# Substitutions at the interface between a nanobody and a bacterial DUF4031 domain-containing protein

The most distinctive residue of this site is M67, a methionine carried on a loop of the target between A66 and P68. Its side chain is long, flexible and nonpolar, and it has varied surroundings: small or greasy helix residues (I62, A76, L77, A80, V81), an aromatic strand residue (Y4), and charged loop residues (D23, R73, D74). The target is a DUF4031 domain-containing protein from Bacteria, and the sequence shown may be only one domain of it.

Target sequence: MTVYVDDAVHPWRGERWAHLLADTLDELHAFAARLGIPRRAFQNRTSGAHYDVTAALRERAIALGAMPISRHRDRALVRAVIDNARRQGRGLAP

The binder is a nanobody, a single antibody domain that meets its target mainly through three loops, CDR1, CDR2 and CDR3. Residues are numbered sequentially along each chain, not by an antibody scheme.

Starting binder sequence: QVQLVESGGGLVQVGGSLRLSCVVSGSDISGAVLGWYRQAPGKRREMVADINSSDYTNYAGSVKGRFTISRDNAKKTSYLQMNNVKPEDTGVYYCRLRSSGLYWGQGTQVTVSS

The two are predicted to dock like this:
Amino acid sequence: MTVYVDDAVHPWRGERWAHLLADTLDELHAFAARLGIPRRAFQNRTSGAHYDVTAALRERAIALGAMPISRHRDRALVRAVIDNARRQGRGLAP
Amino acid sequence: QVQLVESGGGLVQVGGSLRLSCVVSGSDISGAVLGWYRQAPGKRREMVADINSSDYTNYAGSVKGRFTISRDNAKKTSYLQMNNVKPEDTGVYYCRLRSSGLYWGQGTQVTVSS
Repeated sequence: MTVYVDDAVHPWRGERWAHLLADTLDELHAFAARLGIPRRAFQNRTSGAHYDVTAALRERAIALGAMPISRHRDRALVRAVIDNARRQGRGLAP
Repeated sequence: QVQLVESGGGLVQVGGSLRLSCVVSGSDISGAVLGWYRQAPGKRREMVADINSSDYTNYAGSVKGRFTISRDNAKKTSYLQMNNVKPEDTGVYYCRLRSSGLYWGQGTQVTVSS
């Protein structure tokens, strides 16, 4: 499992939201399916391939094996994960 | 150039133990996520264990309680301690480094015999 969740810091509609990211699209989609997230929720804009998850769903993701990452502790790593997500959203190698 | 070299693979009896090592050259590992993956013949490569820069660990359900991932940043090394091994643990074990890039080792064979 090469799946990551960042911090749940984005308030929206009374929830806090984080991003579910992965090193490959196959892993991302398979993991989201295990969380019960429908494929239509997939975000594939120029900002990178990801799913949005609530703080509650983030905790379930971690329990299922997603690796937590933090911009406060691991800024360079978080940037690399996001840059890779952008490459994969455009169909490029990881 | 970043290189990952696994060692410690080989033949091990069911119920036995084996320790795999992965030495990283050409990069610092202190801010990285390190992992161990395995591939059995005819199967896809699957995650076995991951460890982040704060020593948070994840394990595949099939190895929880039996395997332990660890890291030594000063030695640029990741370890996988394999205890109470089962025949289904047979496969090629790859270490992985996620840092500014994603890097894989060449793999080391582990064969569990009865």

Structures and outcomes alike are computed, not measured: each effect is read from a predicted complex and judged at the binding interface. In the starting model, the binder's V33, D50 and N52 pack against M67, Y56 covers I62 and P68, and R96 and R98 both form salt bridges with D23. Each round below applies one or two substitutions to the incumbent, the best design so far.

Round 1. The substitutions are R to L at position 98 and G to S at position 101, both in CDR3. Together they are computed to be favorable, and the variant becomes the incumbent. R98 packs on the target's Y4 and L77 while pairing with D23; L98 keeps the packing and gives up the salt bridge. S101 makes only slight contact with A80, where G101 had no steady partner. Elsewhere, D50 gains a hydrogen bond to T2, while V33 loses its contact with M67 and N58 its hydrogen bond to the backbone of A66. A plausible reason is that a nonpolar side chain suits Y4 and L77 better than a charged one, though this round alone cannot separate the two changes.

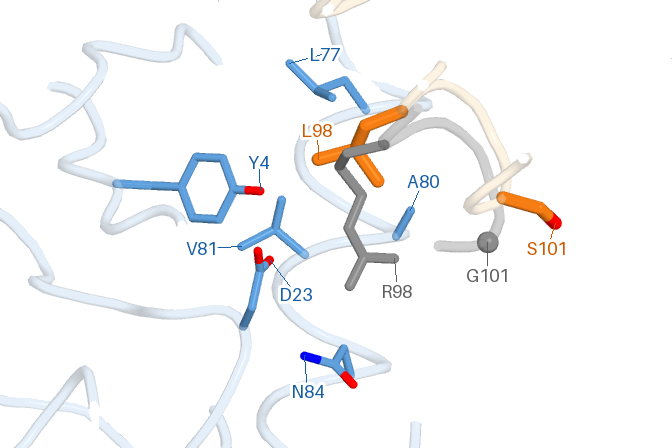
R98L and G101S, with the old side chains in gray, the new ones in orange and the target's residues, including Y4, D23, L77 and A80, in blue. Only one of the repeated predictions is pictured each time, with dashes for its possible hydrogen bonds; the text counts only contacts that most of the models share.

Round 2. Position 98 changes alone, L to R, with S101 kept. The substitution is computed to be unfavorable, so the incumbent stays. R98 recovers the salt bridge with D23 and still packs on L77, but its packing on Y4 goes, as does the hydrogen bond from D50 to T2. This isolates position 98: with S101 present, leucine is preferred to arginine. The likely reason is that the regained charge pairing does not repay the lost nonpolar contact, perhaps because R96 already pairs with D23.

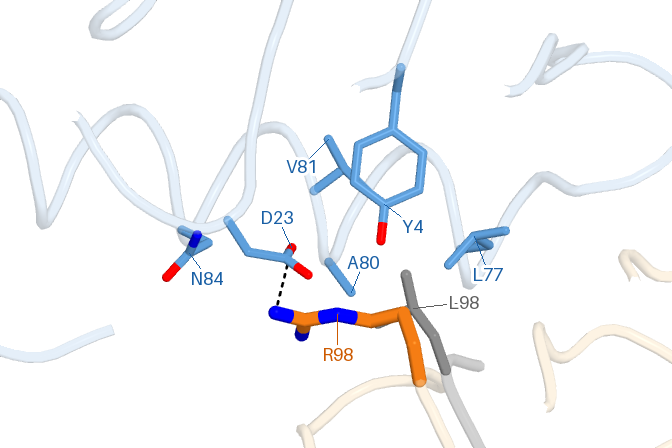
L98R, shown with target residues Y4, D23, L77, A80, V81 and N84.

Round 3. In CDR2, N becomes G at position 52. This is computed to be strongly unfavorable, and the incumbent is unchanged. N52 packs on M67 and its side chain hydrogen-bonds to the backbone of P68. Glycine has no side chain to do either, which probably explains the result; the model of the variant is too uncertain to show what replaces those contacts.

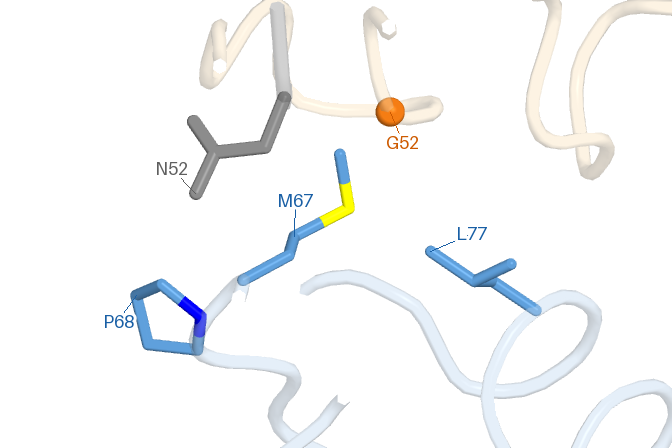
N52G, shown with target residues M67, P68 and L77.

Round 4. Two loops change at once: G to Y at position 31 in CDR1, and N to V at position 52 in CDR2. The pair is computed to be strongly unfavorable and is not carried forward. G31 lies lightly against D74 and L77, while N52 holds M67 and the backbone of P68. Valine could still offer M67 a nonpolar surface but cannot make the side-chain hydrogen bond, a likely part of the loss. The tyrosine may contribute too, and without a reliable placement for the variant the two cannot be told apart.

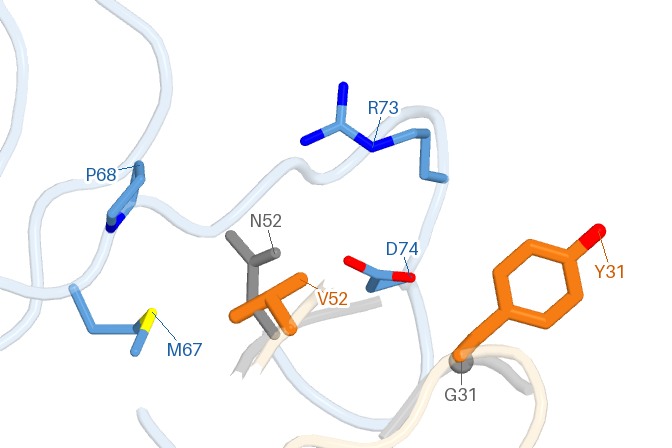
G31Y and N52V, the variant laid onto the earlier design's pose, with target residues M67, P68, R73 and D74.

Round 5. S becomes G at position 100 in CDR3. The prediction is strongly unfavorable, and the incumbent stands. S100 makes only light contact with the target's A76 and A80, so the contacts do not account for so large an effect. Glycine's greater backbone freedom might unsettle the loop, but that is only a possibility.

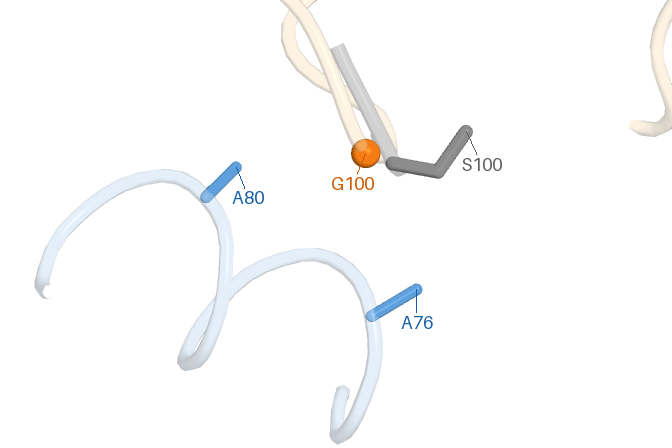
S100G, shown with target residues A76 and A80.

Round 6. The substitutions are G to S at position 31 in CDR1 and L to G at position 98 in CDR3. The combination is computed to be strongly unfavorable, leaving the incumbent in place. L98 packs on Y4 and L77, and glycine has no side chain with which to do so; that is the more readily explained part of the loss. G31 touches D74 and L77 only lightly, and the effect of serine there is not isolated.

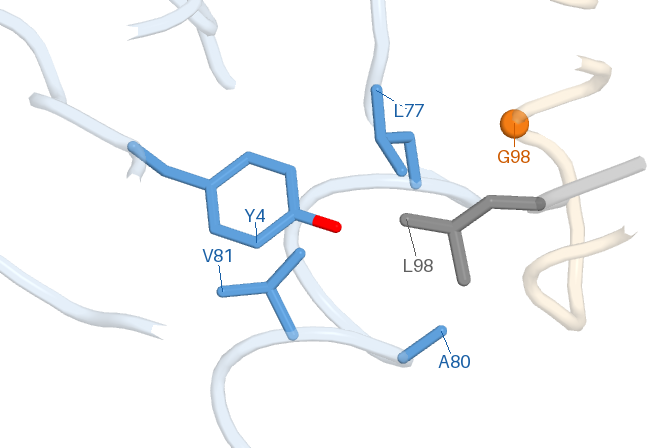
L98G, shown with target residues Y4, L77, A80 and V81.

Round 7. Position 31 in CDR1 goes from G to L, and position 99 in CDR3 from S to K. Strongly unfavorable is the computed result, and the incumbent does not change. S99 sits lightly against A76, L77 and A80, a nonpolar patch that offers a lysine's positive charge no evident partner. That mismatch may matter, but leucine at 31 changes at the same time and the variant's interface is not predicted reliably, so the blame stays shared.

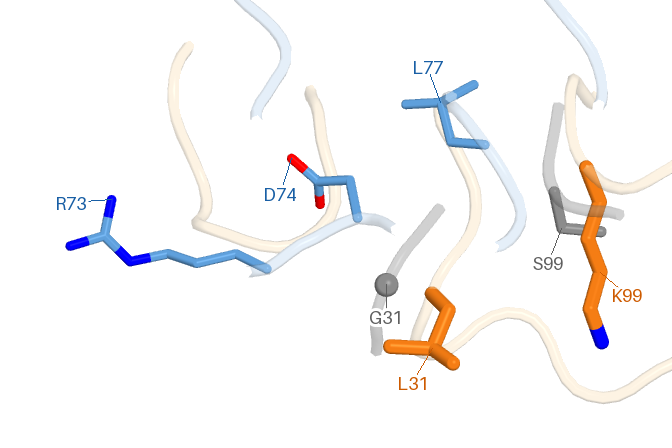
S99K and G31L, shown with target residues R73, D74 and L77.

Round 8. I becomes L at position 51 in CDR2. Despite the similarity of the two residues, this is computed to be strongly unfavorable, and the incumbent remains. I51 only grazes M67, and leucine is equally nonpolar and of equal size. The contacts do not explain the result; the different branching of the side chain may disturb the loop, but nothing here shows that it does.

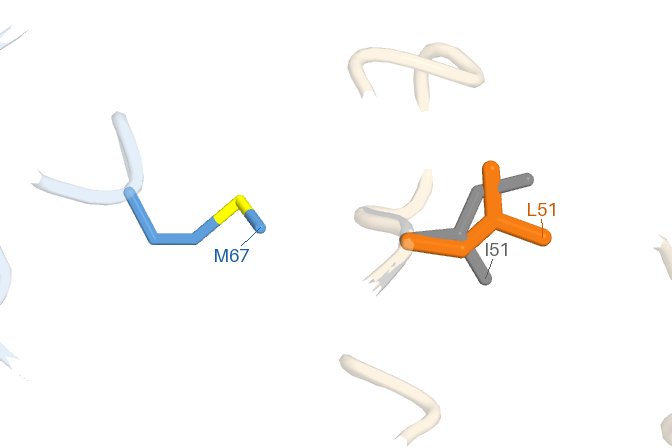
I51L, shown with target residue M67.

Round 9. G to N at position 31 in CDR1 is paired with S to I at position 99 in CDR3. The pair is computed to be unfavorable, though less severely than the preceding substitution, and it is not kept. Here the model does show new contacts. N31 lightly touches R73 as well as D74 and L77, the backbone of I99 hydrogen-bonds with that of L77, and Y56 now packs on M67. These gains would suggest a better interface, so the contacts leave the unfavorable outcome unexplained.

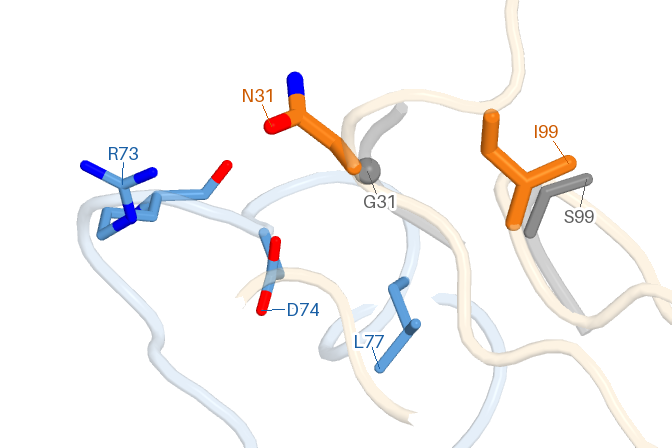
S99I and G31N, shown with target residues R73, D74 and L77.

Round 10. The substitutions are S to P at position 54 in CDR2 and L to K at position 98 in CDR3. Together they are computed to be strongly unfavorable, and the incumbent holds. S54 hydrogen-bonds to R73, and L98 packs on Y4 and L77. Lysine brings a charge to a position where leucine makes nonpolar contacts, a probable cost even with D23 nearby. Proline may add its own by stiffening the loop, but the two effects are not separated.

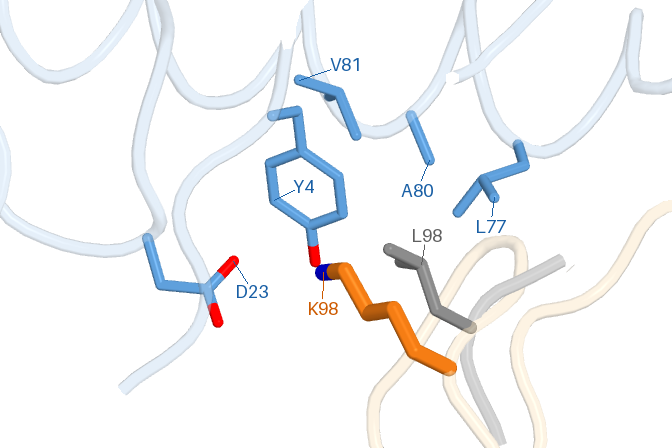
L98K, shown with target residues Y4, D23, L77, A80 and V81.

Round 11. In CDR2, Y becomes K at position 56. The substitution is computed to be strongly unfavorable, so the incumbent is retained. Y56 packs its aromatic ring on I62 and P68, both nonpolar. Lysine replaces that ring with a flexible chain ending in a positive charge, which probably fits such a surface poorly.

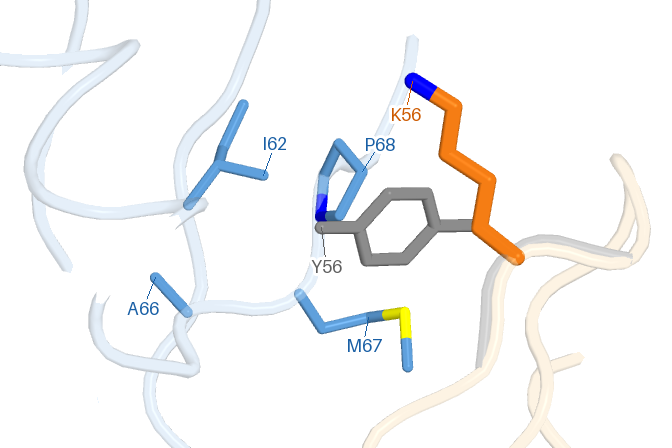
Y56K, the variant laid onto the earlier design's pose, with target residues I62, A66, M67 and P68.

Round 12. S to D at position 54 in CDR2 is combined with L to R at position 98 in CDR3. The outcome is computed to be strongly unfavorable, and the incumbent stays. On charge alone, an aspartate near the target's R73 might look promising in place of S54 and its hydrogen bond. Yet arginine at 98 was less damaging alone in round 2, which suggests that D54 adds harm. The contacts do not say why, since the variant has no dependable predicted interface.

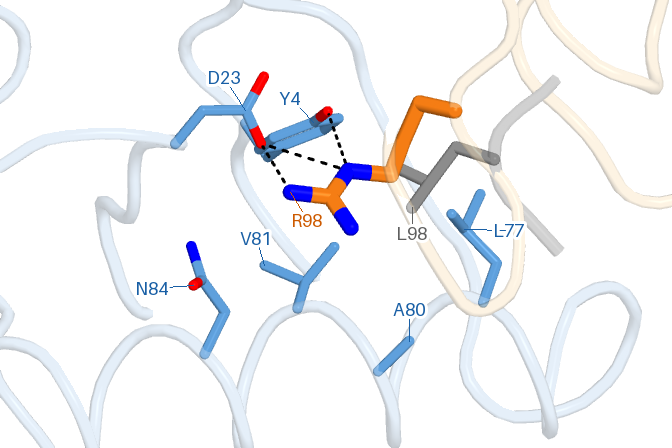
L98R, shown with target residues Y4, D23, L77, A80, V81 and N84.

Round 13. R becomes M at position 96 in CDR3. This is computed to be strongly unfavorable, and the design is not adopted. In the incumbent, R96 forms a salt bridge with D23 and a hydrogen bond to Y4. Methionine is also long, but it is uncharged and cannot pair with an aspartate, which likely accounts for much of the loss.

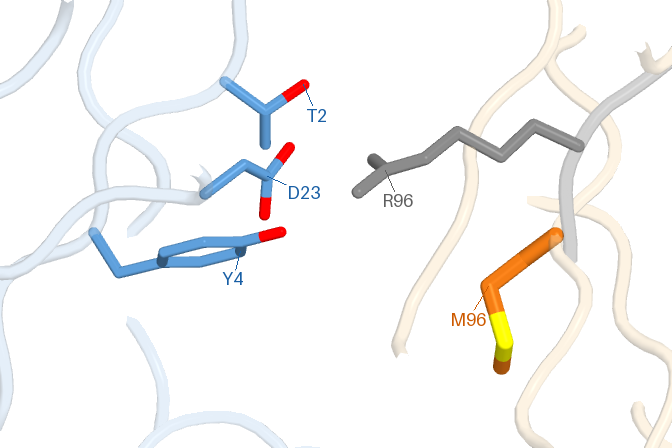
R96M, shown with target residues T2, Y4 and D23.

Round 14. V becomes L at position 33 in CDR1, and Y becomes F at position 56 in CDR2. The pair is computed to be favorable and becomes the new incumbent. V33 packs on L77 alone, whereas L33 reaches Y4, M67 and L77. F56 keeps the packing on I62 and P68 and adds M67. Both new side chains are nonpolar, which suits the methionine between them, but the round does not show how much each contributes.

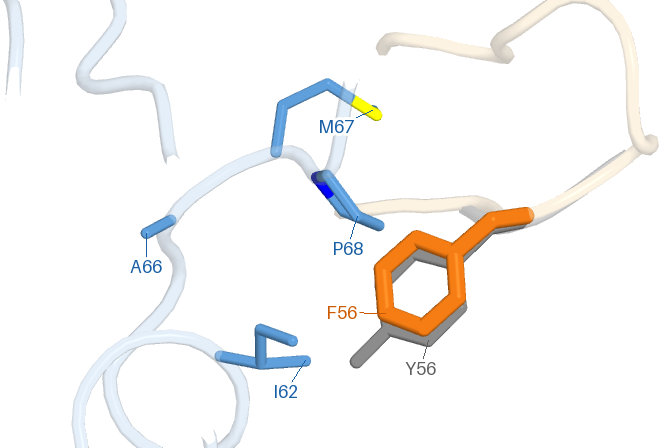
Y56F, shown with target residues I62, A66, M67 and P68.

Round 15. The same positions change again, L to A at position 33 and F to L at position 56. This combination is computed to be strongly unfavorable, and the incumbent keeps its place. L33 packs on Y4, M67 and L77, while F56 packs on I62, M67 and P68. Alanine is much smaller than leucine, and leucine lacks the aromatic ring of phenylalanine, so both changes probably reduce nonpolar cover. Their separate shares are unknown.

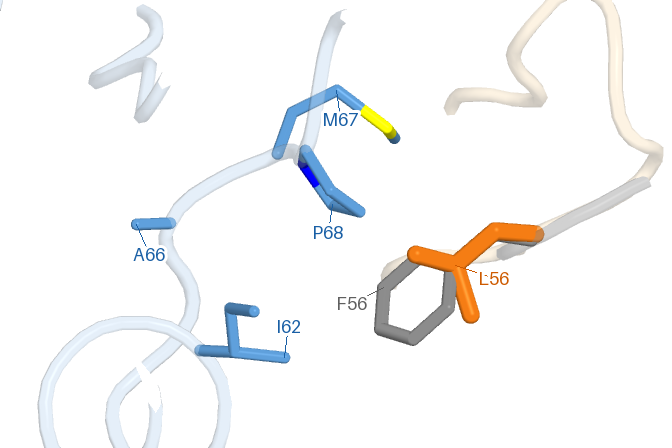
F56L, the variant laid onto the earlier design's pose, with target residues I62, A66, M67 and P68.

Round 16. N becomes V at position 58, at the far end of CDR2. On its own this is computed to be favorable, and the variant becomes the incumbent. N58 packs on G65 and its side chain hydrogen-bonds to that residue's backbone. V58 loses the hydrogen bond, keeps the packing on G65 and adds M67. The likely reason is that nonpolar contact with the methionine is worth more here than the polar link.

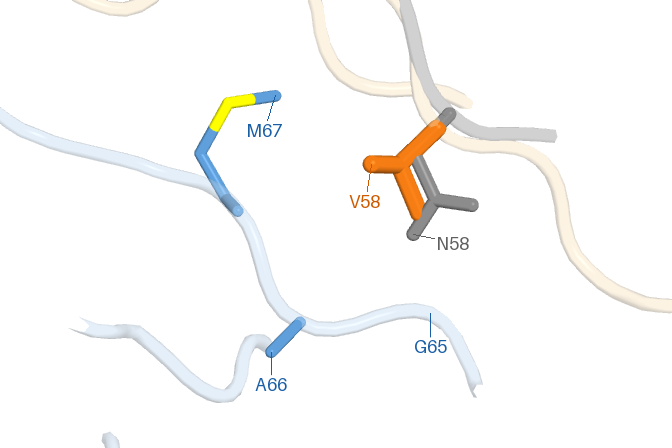
N58V, shown with target residues G65, A66 and M67.

Round 17. The substitutions are L to V at position 33 in CDR1 and R to Y at position 96 in CDR3. They are computed to be strongly unfavorable together, and the incumbent is kept. L33 packs on Y4, M67 and L77; R96 holds D23 by a salt bridge and Y4 by a hydrogen bond. Tyrosine carries no positive charge to pair with D23, a probable source of harm that agrees with the methionine result at this position. The shorter valine may add to it.

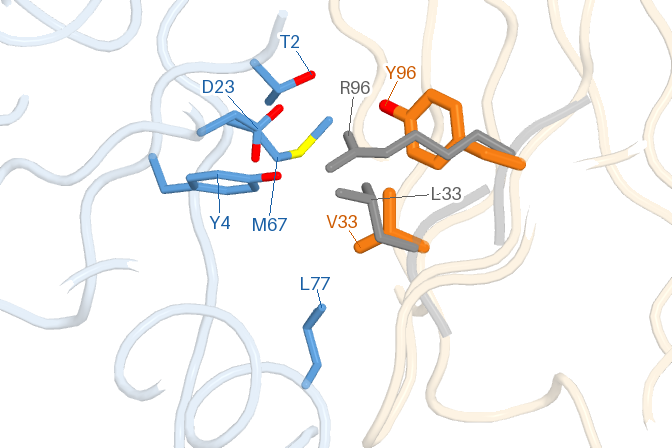
L33V and R96Y, the variant laid onto the earlier design's pose, with target residues T2, Y4, D23, M67 and L77.

Round 18. S becomes I at position 99 in CDR3, this time without a partner. The substitution is computed to be unfavorable, and the incumbent remains. S99 lightly touches A76, L77 and A80; I99 touches only A76 and A80, again lightly, while neighboring L98 gains packing on A80. The bulkier nonpolar side chain finds no firm contact of its own, which may be why it does not help.

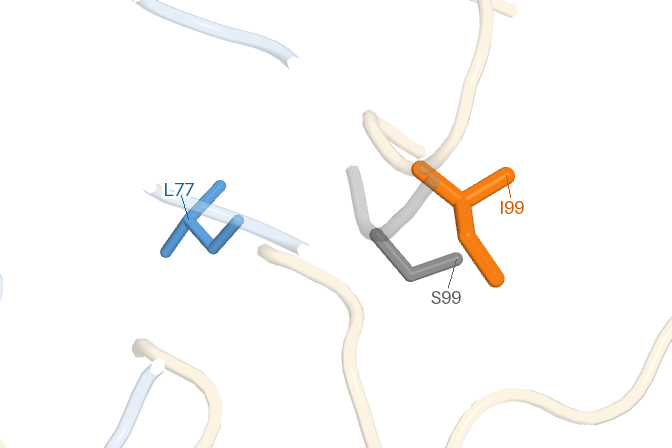
S99I, shown with target residue L77.

The best design overall is therefore the one adopted in round 16. It carries L33, F56, V58, L98 and S101, and is computed to be strongly favorable relative to the start, with a confidently predicted interface.

Final binder sequence: QVQLVESGGGLVQVGGSLRLSCVVSGSDISGALLGWYRQAPGKRREMVADINSSDFTVYAGSVKGRFTISRDNAKKTSYLQMNNVKPEDTGVYYCRLLSSSLYWGQGTQVTVSS

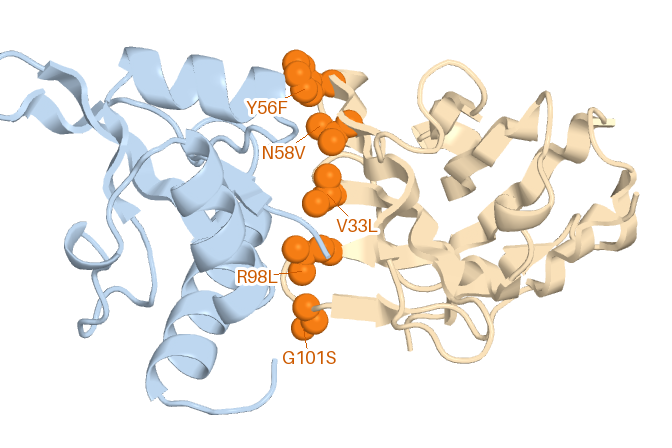
The whole final complex, with the target in pale blue, the binder in pale orange and the side chains that differ from the start as orange spheres.

What this target wants from a binder, as far as the predictions show, is nonpolar cover around M67 with polar anchors at its edges. At position 58 they favor valine over asparagine. At 33 and 56 they favor leucine with phenylalanine over the original valine with tyrosine, although that gain belongs to the pair. Lysine at 56 is strongly disfavored, and shrinking 33 to alanine while removing the aromatic ring at 56 is disfavored as a combination.

The anchors need particular chemistry. Position 96 appears to need arginine, facing D23 and Y4: methionine fails alone, and tyrosine fails alongside a change at 33. Position 52 favors asparagine, which both packs on M67 and hydrogen-bonds to the backbone of P68; glycine is strongly disfavored, and valine fares no better in a paired test. At 54, serine is the safer choice beside R73, since proline and aspartate appear only in unfavorable pairs. S53, which hydrogen-bonds to D74, and D50, which hydrogen-bonds to T2, remain untested.

Position 98 favors leucine against Y4 and L77. Arginine is worse there even though it reaches D23, and glycine and lysine occur only in strongly unfavorable pairs. Along the rest of CDR3, the predictions favor keeping the small serines at 99 and 100; isoleucine at 99 and glycine at 100 are each unfavorable alone. I51 is also best left as it is, for reasons the contacts do not reveal. No replacement for G31 appears in a favorable design, but each was tried with a second change, so its own role stays open.